User: How can a small protein cover a site where greasy leucines, isoleucines and a proline lie among charged and polar side chains? The target is an AMP-dependent synthetase/ligase domain-containing protein from Lachnospiraceae, and the binder is a 76-residue minibinder.

Target sequence: MVRKKIGVVMETIQEKIEKSFKENSPRIAIKKGEKNTTYSELYNEVKILSFNISNVWPEQRKYLLVWCDEIENTIKALLACLLSNNIAIPISKDYTEERIQHLQETYTIDGILVDRDKKMVLKILDF

Starting binder: QNDLDDQPSVFGPDGRFKDLPPKRRKAAEDFMKENGIKPSDVGPNSLIDVSEELGLLIFLDKNGNLQIYVREDASQ

Structure prediction before any mutation:
Amino acid sequence: MVRKKIGVVMETIQEKIEKSFKENSPRIAIKKGEKNTTYSELYNEVKILSFNISNVWPEQRKYLLVWCDEIENTIKALLACLLSNNIAIPISKDYTEERIQHLQETYTIDGILVDRDKKMVLKILDF
Amino acid sequence: QNDLDDQPSVFGPDGRFKDLPPKRRKAAEDFMKENGIKPSDVGPNSLIDVSEELGLLIFLDKNGNLQIYVREDASQ
């Protein structure tokens, strides 16, 4: 829902991000040294992942760990969480399972996104 | 016990530059400075988050464009 303020219709963060993908399709979205990734290269994967997250948690506002080996997959997961109106908690690939269990005991964690064989895999943590 | 400086980064739809905890705000500002990004390019109510651990900065600029920066490891 967009709330009108001083005669201006305010866009949601999700609407702004979708617009940014559409308007900047051939332009660079990620700058990492000599490696650049365009908005179009990200969009399809982010959209699919966002759809999958929404199917699992249609109620939204879930806390999802992001534990990936590749930074590009981390970025995809963060954006997919945003587009599905969820909260991402990105952690270093060097975290141990013991440290992840500590996070689960300290905070409400509803799931985890990981990469495997260079692909994103959604893994649901029930507790 | 609850040391906010040691908490993992949280990236959500309600994250705003004005609401960043002090150490995370300084990290974001330093990261922005490294890349020639002025606070006026972001704004206090803009979506922003930073992870020093991952070398990652994400924000919506004043024009509504999503910007993503990844720091190089050689910056050590």

Model: It has to bury nonpolar surface without stranding polar groups away from water or a partner. Every structure and binding outcome here is a computed judgment of a modelled interface, not a measurement. Replacements are always in the binder, and the residues they touch belong to the target. Each variant is compared with the reference, the best design so far.

User: What about Leu54 to Val with Glu72 to Met? Both sit in loops; Leu54 rests on target Pro90, while Glu72 has no steady partner.

Model: Predicted binding is about the same, so the reference stays. Val54 keeps Pro90 and adds Ile91, while Met72 remains free. A smaller nonpolar side chain seems adequate at 54.

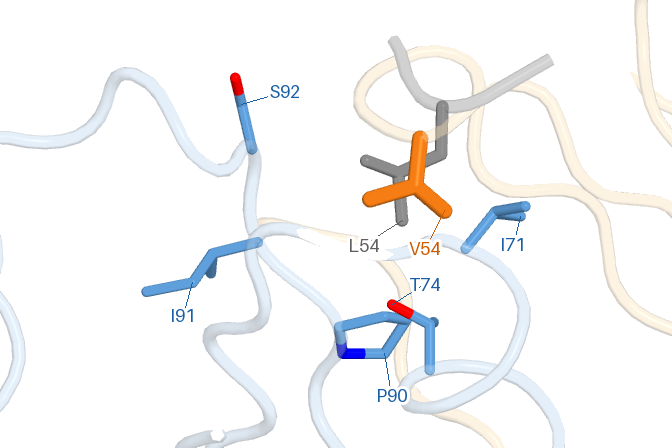
Leu54 to Val near target Pro90 and Ile91, with the old side chain gray, the new one orange and target residues blue. In every panel, a dashed line is a polar contact in that particular model; some don't hold up in repeat predictions, and the text doesn't count them.

User: And Leu60 to Tyr with Ile68 to Val? On the binder's strands, Leu60 meets Ile13 and Lys16, and Ile68 meets Ile30 and Ile75.

Model: This variant underperforms badly in silico. No reliable pose emerges, so crowding by tyrosine and a gap left by valine are only possibilities.

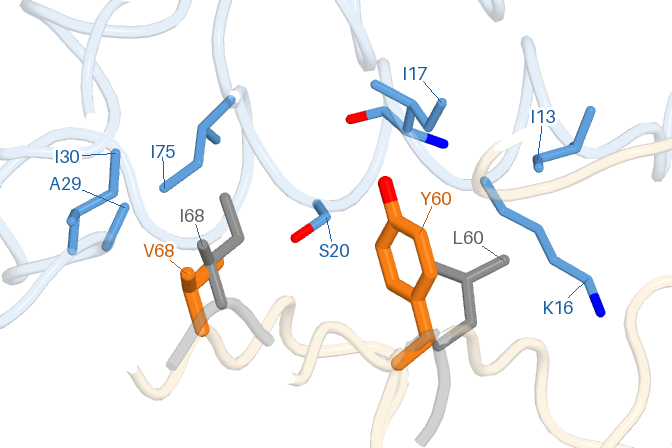
Leu60 to Tyr and Ile68 to Val, with target Ile13, Lys16, Ile30 and Ile75.

User: Asn65 to Asp with Leu66 to Tyr, in the third strand? Asn65 hydrogen-bonds to Asn24; Leu66 touches Leu79 and bonds through its backbone to Ser20 and Tyr39.

Model: Predicted binding is far weaker. The binder cannot be placed with confidence, leaving the effects of added charge and bulk unresolved.

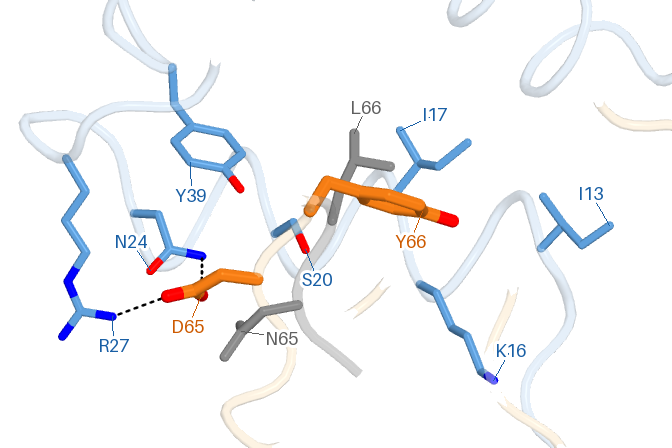
Asn65 to Asp and Leu66 to Tyr, with target Ser20, Asn24 and Tyr39.

User: What does Asp49 to Leu do? This first-strand aspartate has no lasting target contact.

Model: It outperforms by a wide margin in silico and becomes the reference. Leu49 settles against target Pro90, which binder Ser9 releases, and binder Leu60 gains Ile17. Leucine probably covers the proline's nonpolar ring without the cost of burying a charge.

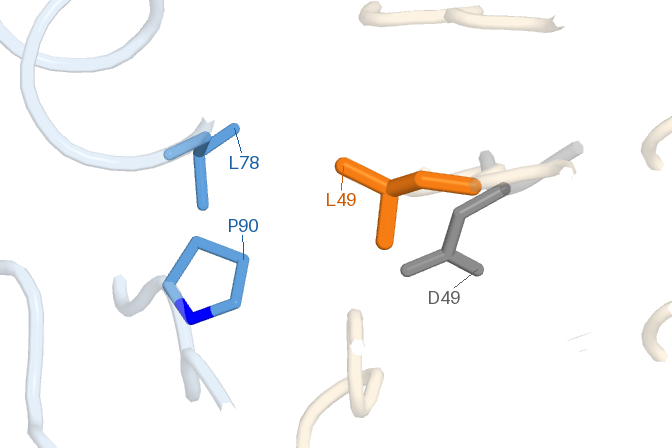
Asp49 to Leu beside target Leu78 and Pro90.

User: Phe11 to Glu with Leu47 to Ile, both in loops? Phe11 lies against Leu78 and Leu82 and shares a backbone hydrogen bond with Ala88; Leu47 touches Ile13 and Leu82.

Model: The pair underperforms in silico. Glu11 forms a salt bridge with Arg61 and touches Ile87, while Ile47 disengages. The new charge pair apparently cannot repay the nonpolar contact lost at the two positions.

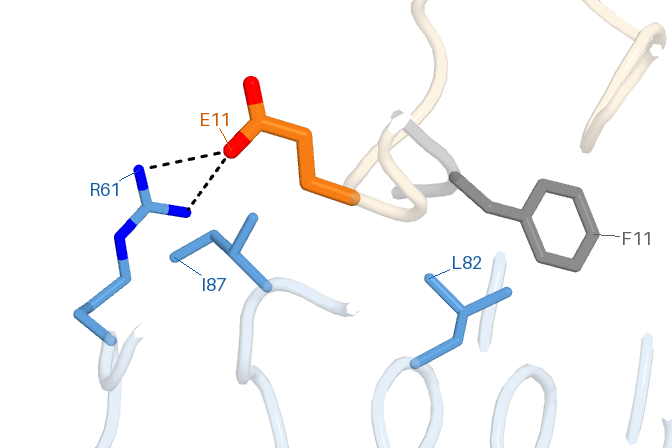
Phe11 to Glu near target Arg61, Leu82 and Ile87, with the old binder overlaid on the new pose.

User: Gln1 to Val, at a terminus with no steady partner?

Model: Predicted binding is essentially unchanged, and the reference stands. Valine finds no partner either, which likely explains it.

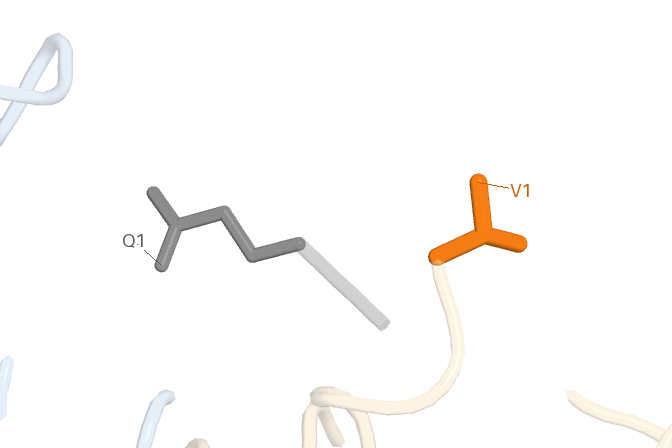
Gln1 to Val, with the old binder overlaid on the new pose and no target residue nearby.

User: Gly64 to Val with Gln76 to Pro? Third-strand Gly64 grazes Lys16 and Ser20; terminal Gln76 brushes Lys93 and Asp94.

Model: Much weaker binding is predicted. Val64 contacts Lys16, Pro76 is free, and binder Leu49 loses Pro90 as binder Phe11 gains it. The interface may be seated differently, though neither replacement can be singled out.

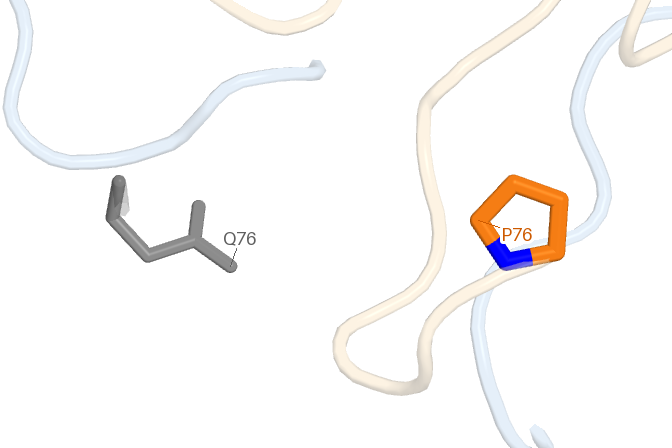
Gln76 to Pro, with the old binder overlaid on the new pose and no target residue nearby.

User: How about Glu53 to Gln? This loop glutamate leans on Ser92.

Model: It underperforms in silico. Gln53 lets go of Ser92; binder Phe11 loses Leu78 and Leu82, and binder Leu49 loses Pro90. Contact here may help steady the nonpolar packing elsewhere.

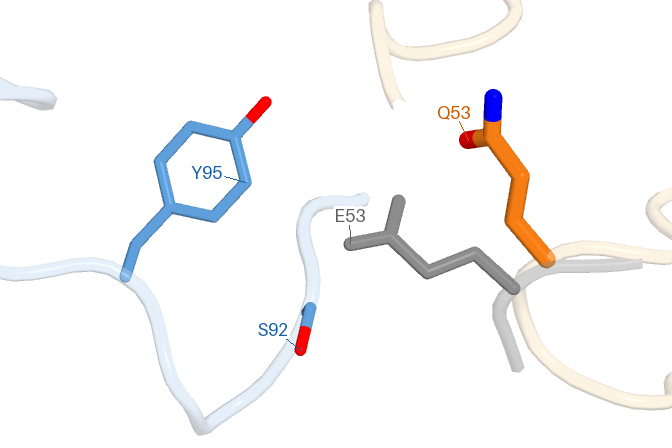
Glu53 to Gln near target Ser92 and Tyr95.

User: Asp6 to Gly with Gly64 to Asp? Loop residue Asp6 has no stable contact, and Gly64 only skims Lys16 and Ser20.

Model: Predicted binding is stronger, and both replacements enter the reference. Gly6 stays free, while Asp64 lies against Lys16 and forms a salt bridge with it. That attraction plausibly outweighs repulsion from nearby target Glu11, although Gly6 could also contribute.

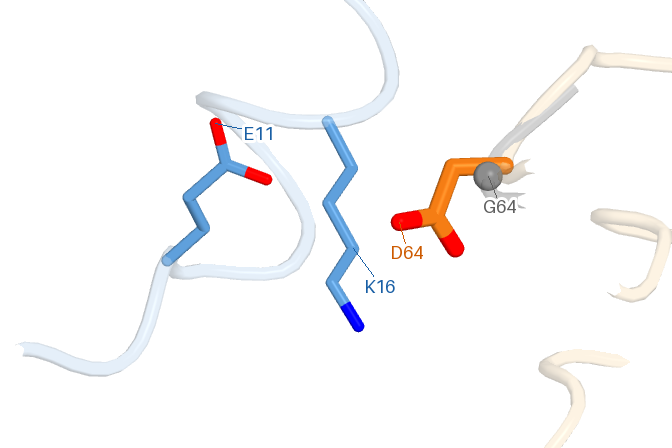
Gly64 to Asp with target Glu11 and Lys16.

User: Pro13 to Asn with Gln67 to Arg? The loop proline sits on Leu82; strand residue Gln67 just reaches Tyr39.

Model: Here predicted binding is weaker. Asn13 disengages and Arg67 adds nothing, while binder Asp14 loses Arg61 and binder Leu66 loses its packing against Tyr39. Removing proline's rigid, nonpolar ring may loosen the loop.

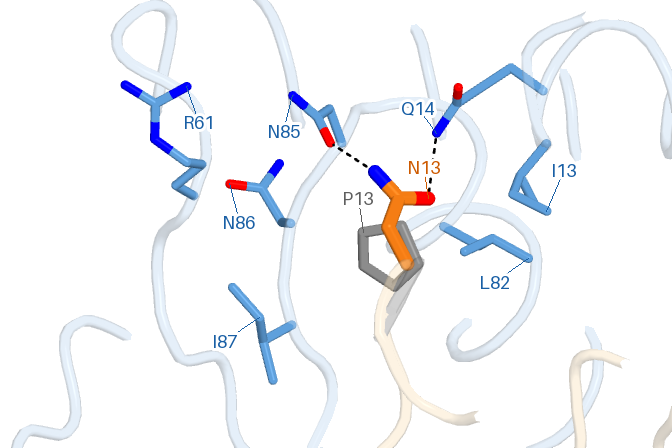
Pro13 to Asn near target Arg61, Leu82 and Asn85.

User: Leu56 to Glu, where the second strand meets target Ile75?

Model: The variant underperforms in silico. Glu56 touches Ile71 instead, and binder Ile58 picks up Leu78. A carboxylate probably pays too much to shed water beside these nonpolar helix residues.

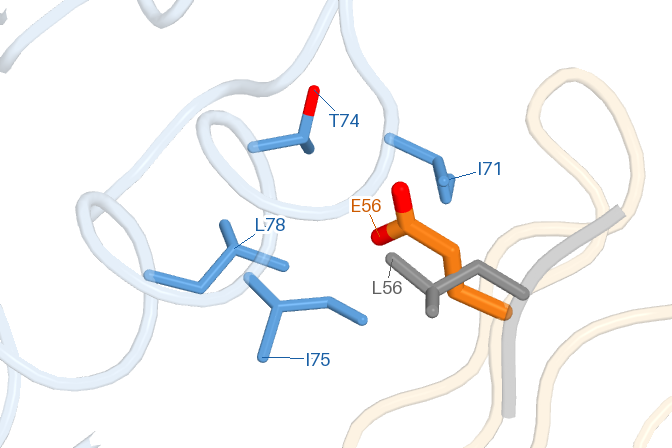
Leu56 to Glu among target Ile71, Ile75 and Leu78.

User: Val10 to Ala with Pro13 to Lys? In this loop, Val10 lightly touches Ile87 and Ala88, and Pro13 covers Leu82.

Model: Weaker binding is predicted. Ala10 remains marginal, Lys13 turns to Tyr63 and Ile87, and binder Asp14 loses its salt bridge. This again suggests proline suits position 13, though neither variant isolates it.

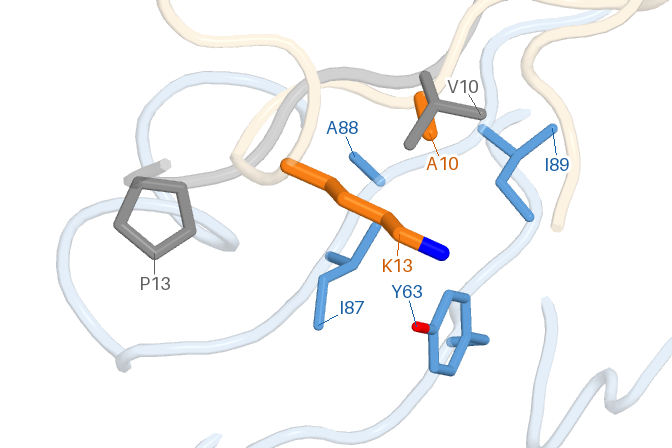
Val10 to Ala and Pro13 to Lys near target Tyr63 and Ile87, with the old binder overlaid on the new pose.

User: Gly43 to Asn with Leu47 to Pro, both in loops? Gly43 has no regular partner, and Leu47 now touches only Ile13.

Model: Together they outperform in silico, giving a new reference. Pro47 contacts both Ile13 and Leu82, and Asn43 grazes Lys16. Binder Pro13 gains Asn85, while binder Leu60 loses Ile17. Pro47 may hold its loop in a fitting shape, but the credit belongs to the pair.

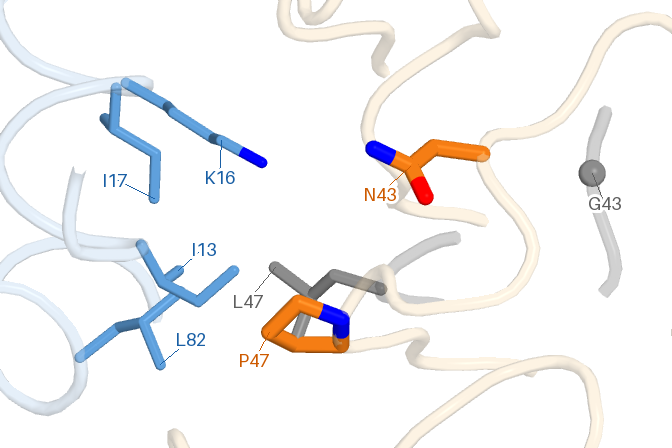
Gly43 to Asn and Leu47 to Pro, with target Ile13, Lys16 and Leu82.

User: Pro47 to Tyr with Asp64 to Gly? The proline spans Ile13 and Leu82, and the aspartate pairs with Lys16.

Model: Predicted binding is far weaker. Tyr47 keeps both partners, but Gly64 cannot form the salt bridge, and binder Pro13 slips off Leu82. Lost charge pairing and lost rigidity could both matter.

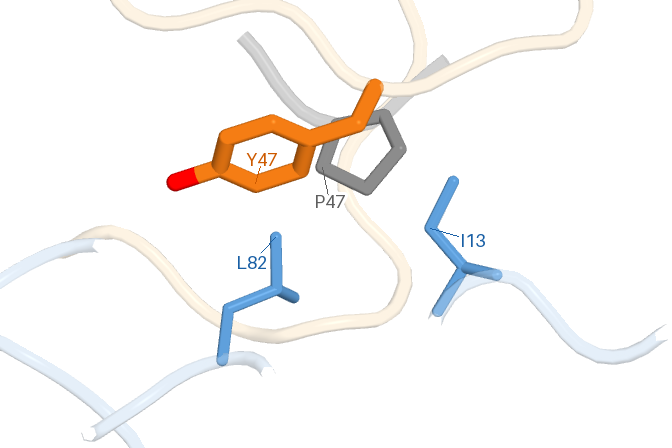
Pro47 to Tyr beside target Ile13 and Leu82.

User: Gln7 to Glu, in a loop that brushes target Tyr107?

Model: It comes out about level in silico and is not kept. Glu7 hydrogen-bonds to Tyr107, perhaps gaining little over bonding to water.

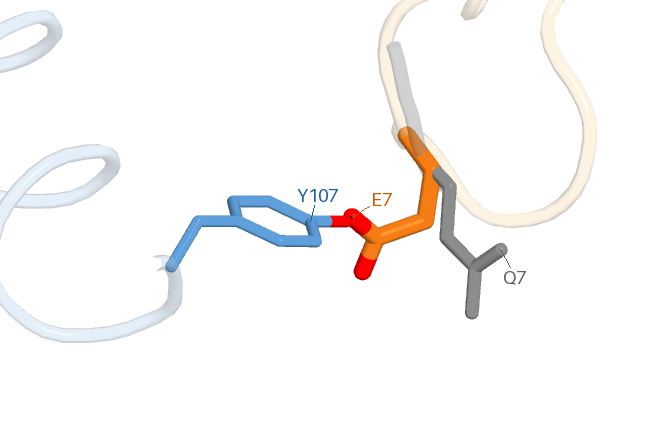
Gln7 to Glu with target Tyr107.

User: Asp14 to Tyr with Leu66 to Asn? Loop residue Asp14 pairs with Arg61; Leu66 nestles among Phe21, Tyr39 and Leu79.

Model: This variant underperforms severely in silico. Tyr14 hydrogen-bonds to Arg61 and Asn85 and touches Ile87. Asn66 keeps the backbone bonds and adds a bond to Ser20, but loses the nonpolar packing. That loss is the likelier cause, though it is not isolated.

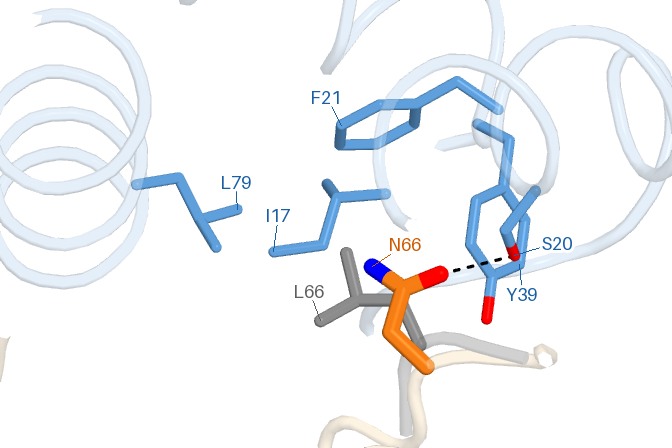
Leu66 to Asn among target Ser20, Phe21, Tyr39 and Leu79.

User: Glu53 to Arg, reversing the charge that rests on target Ser92?

Model: Predicted binding hardly changes, so Glu53 stays. Arg53 retains Ser92 and forms a salt bridge with Asp94. Given the glutamine result, keeping contact seems to matter more than the sign of the charge.

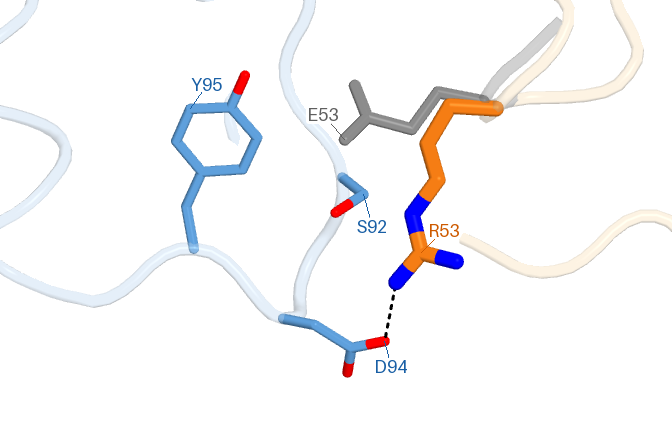
Glu53 to Arg near target Ser92 and Asp94.

User: Asp14 to Ser with Asn65 to Asp? Their present partners are Arg61 and Asn24, respectively.

Model: The variant roughly matches the reference in silico and is set aside. Ser14 loses the salt bridge; Asp65 bonds to Ser20 and Asn24 but approaches negatively charged Glu23. These effects may be small or may cancel. Tolerance of Asp65 here casts suspicion on Tyr66 in the earlier pairing.

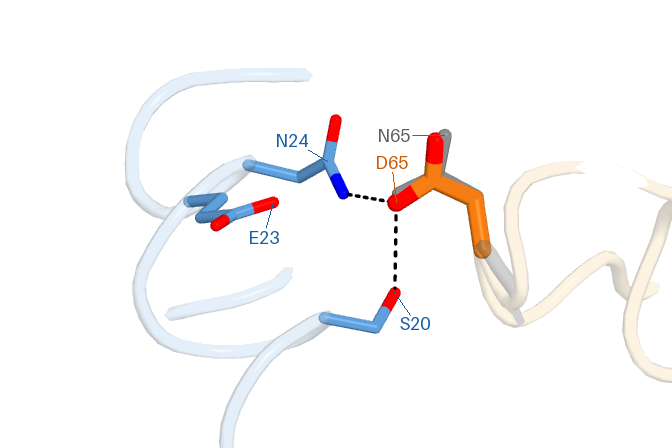
Asn65 to Asp with target Ser20, Glu23 and Asn24.

User: Asp14 to Leu with Arg71 to Pro? Asp14 bridges to Arg61, and loop residue Arg71 skims Lys32.

Model: Predicted binding is weaker. Leu14 lies against Arg61 without pairing charges, and Pro71 has no steady contact. Since the bridge is dispensable in the previous variant, the contacts alone don't explain this.

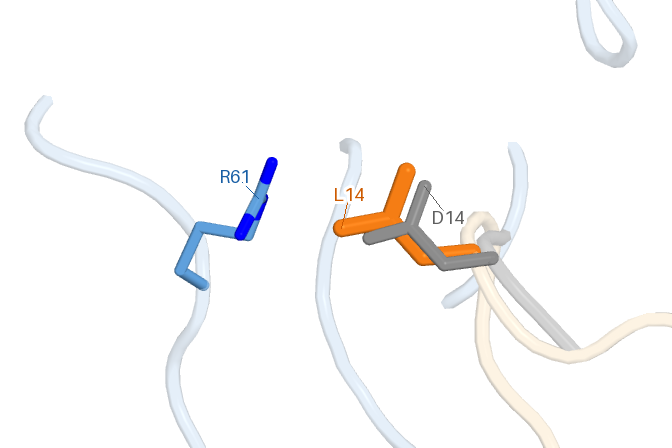
Asp14 to Leu beside target Arg61.

User: Which design is best overall?

Model: The one carrying Asp6 to Gly, Gly43 to Asn, Leu47 to Pro, Asp49 to Leu and Gly64 to Asp. Its interface is confidently modelled, and its predicted binding is far stronger than the starting binder's.

Final sequence: QNDLDGQPSVFGPDGRFKDLPPKRRKAAEDFMKENGIKPSDVNPNSPILVSEELGLLIFLDKNDNLQIYVREDASQ

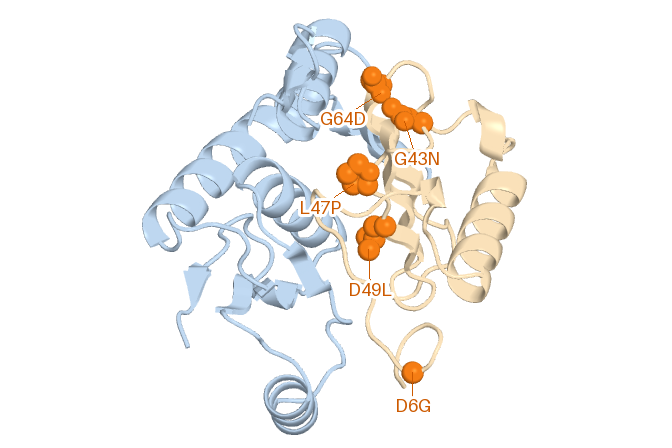
The final complex, with the target pale blue, the binder pale orange and side chains that differ from the start as orange spheres.

User: So what does this target want from a binder?

Model: The predictions favor nonpolar coverage, most clearly binder Leu49 on target Pro90, the only single replacement to improve the design, and binder Leu56 on Ile75. Paired replacements also support binder Phe11 on Leu78 and Leu82, Leu66 among Phe21, Tyr39 and Leu79, prolines at 13 and 47, and keeping Leu60 and Ile68.

Around that core, they favor an aspartate at binder position 64 facing target Lys16, and a long charged residue at 53 that stays on Ser92. They disfavor putting charged or polar side chains in the nonpolar positions and, less certainly, tyrosine at 47, 60 or 66. Extra hydrogen bonds and salt bridges do not reliably strengthen predicted binding, least of all when nonpolar packing is lost along the way.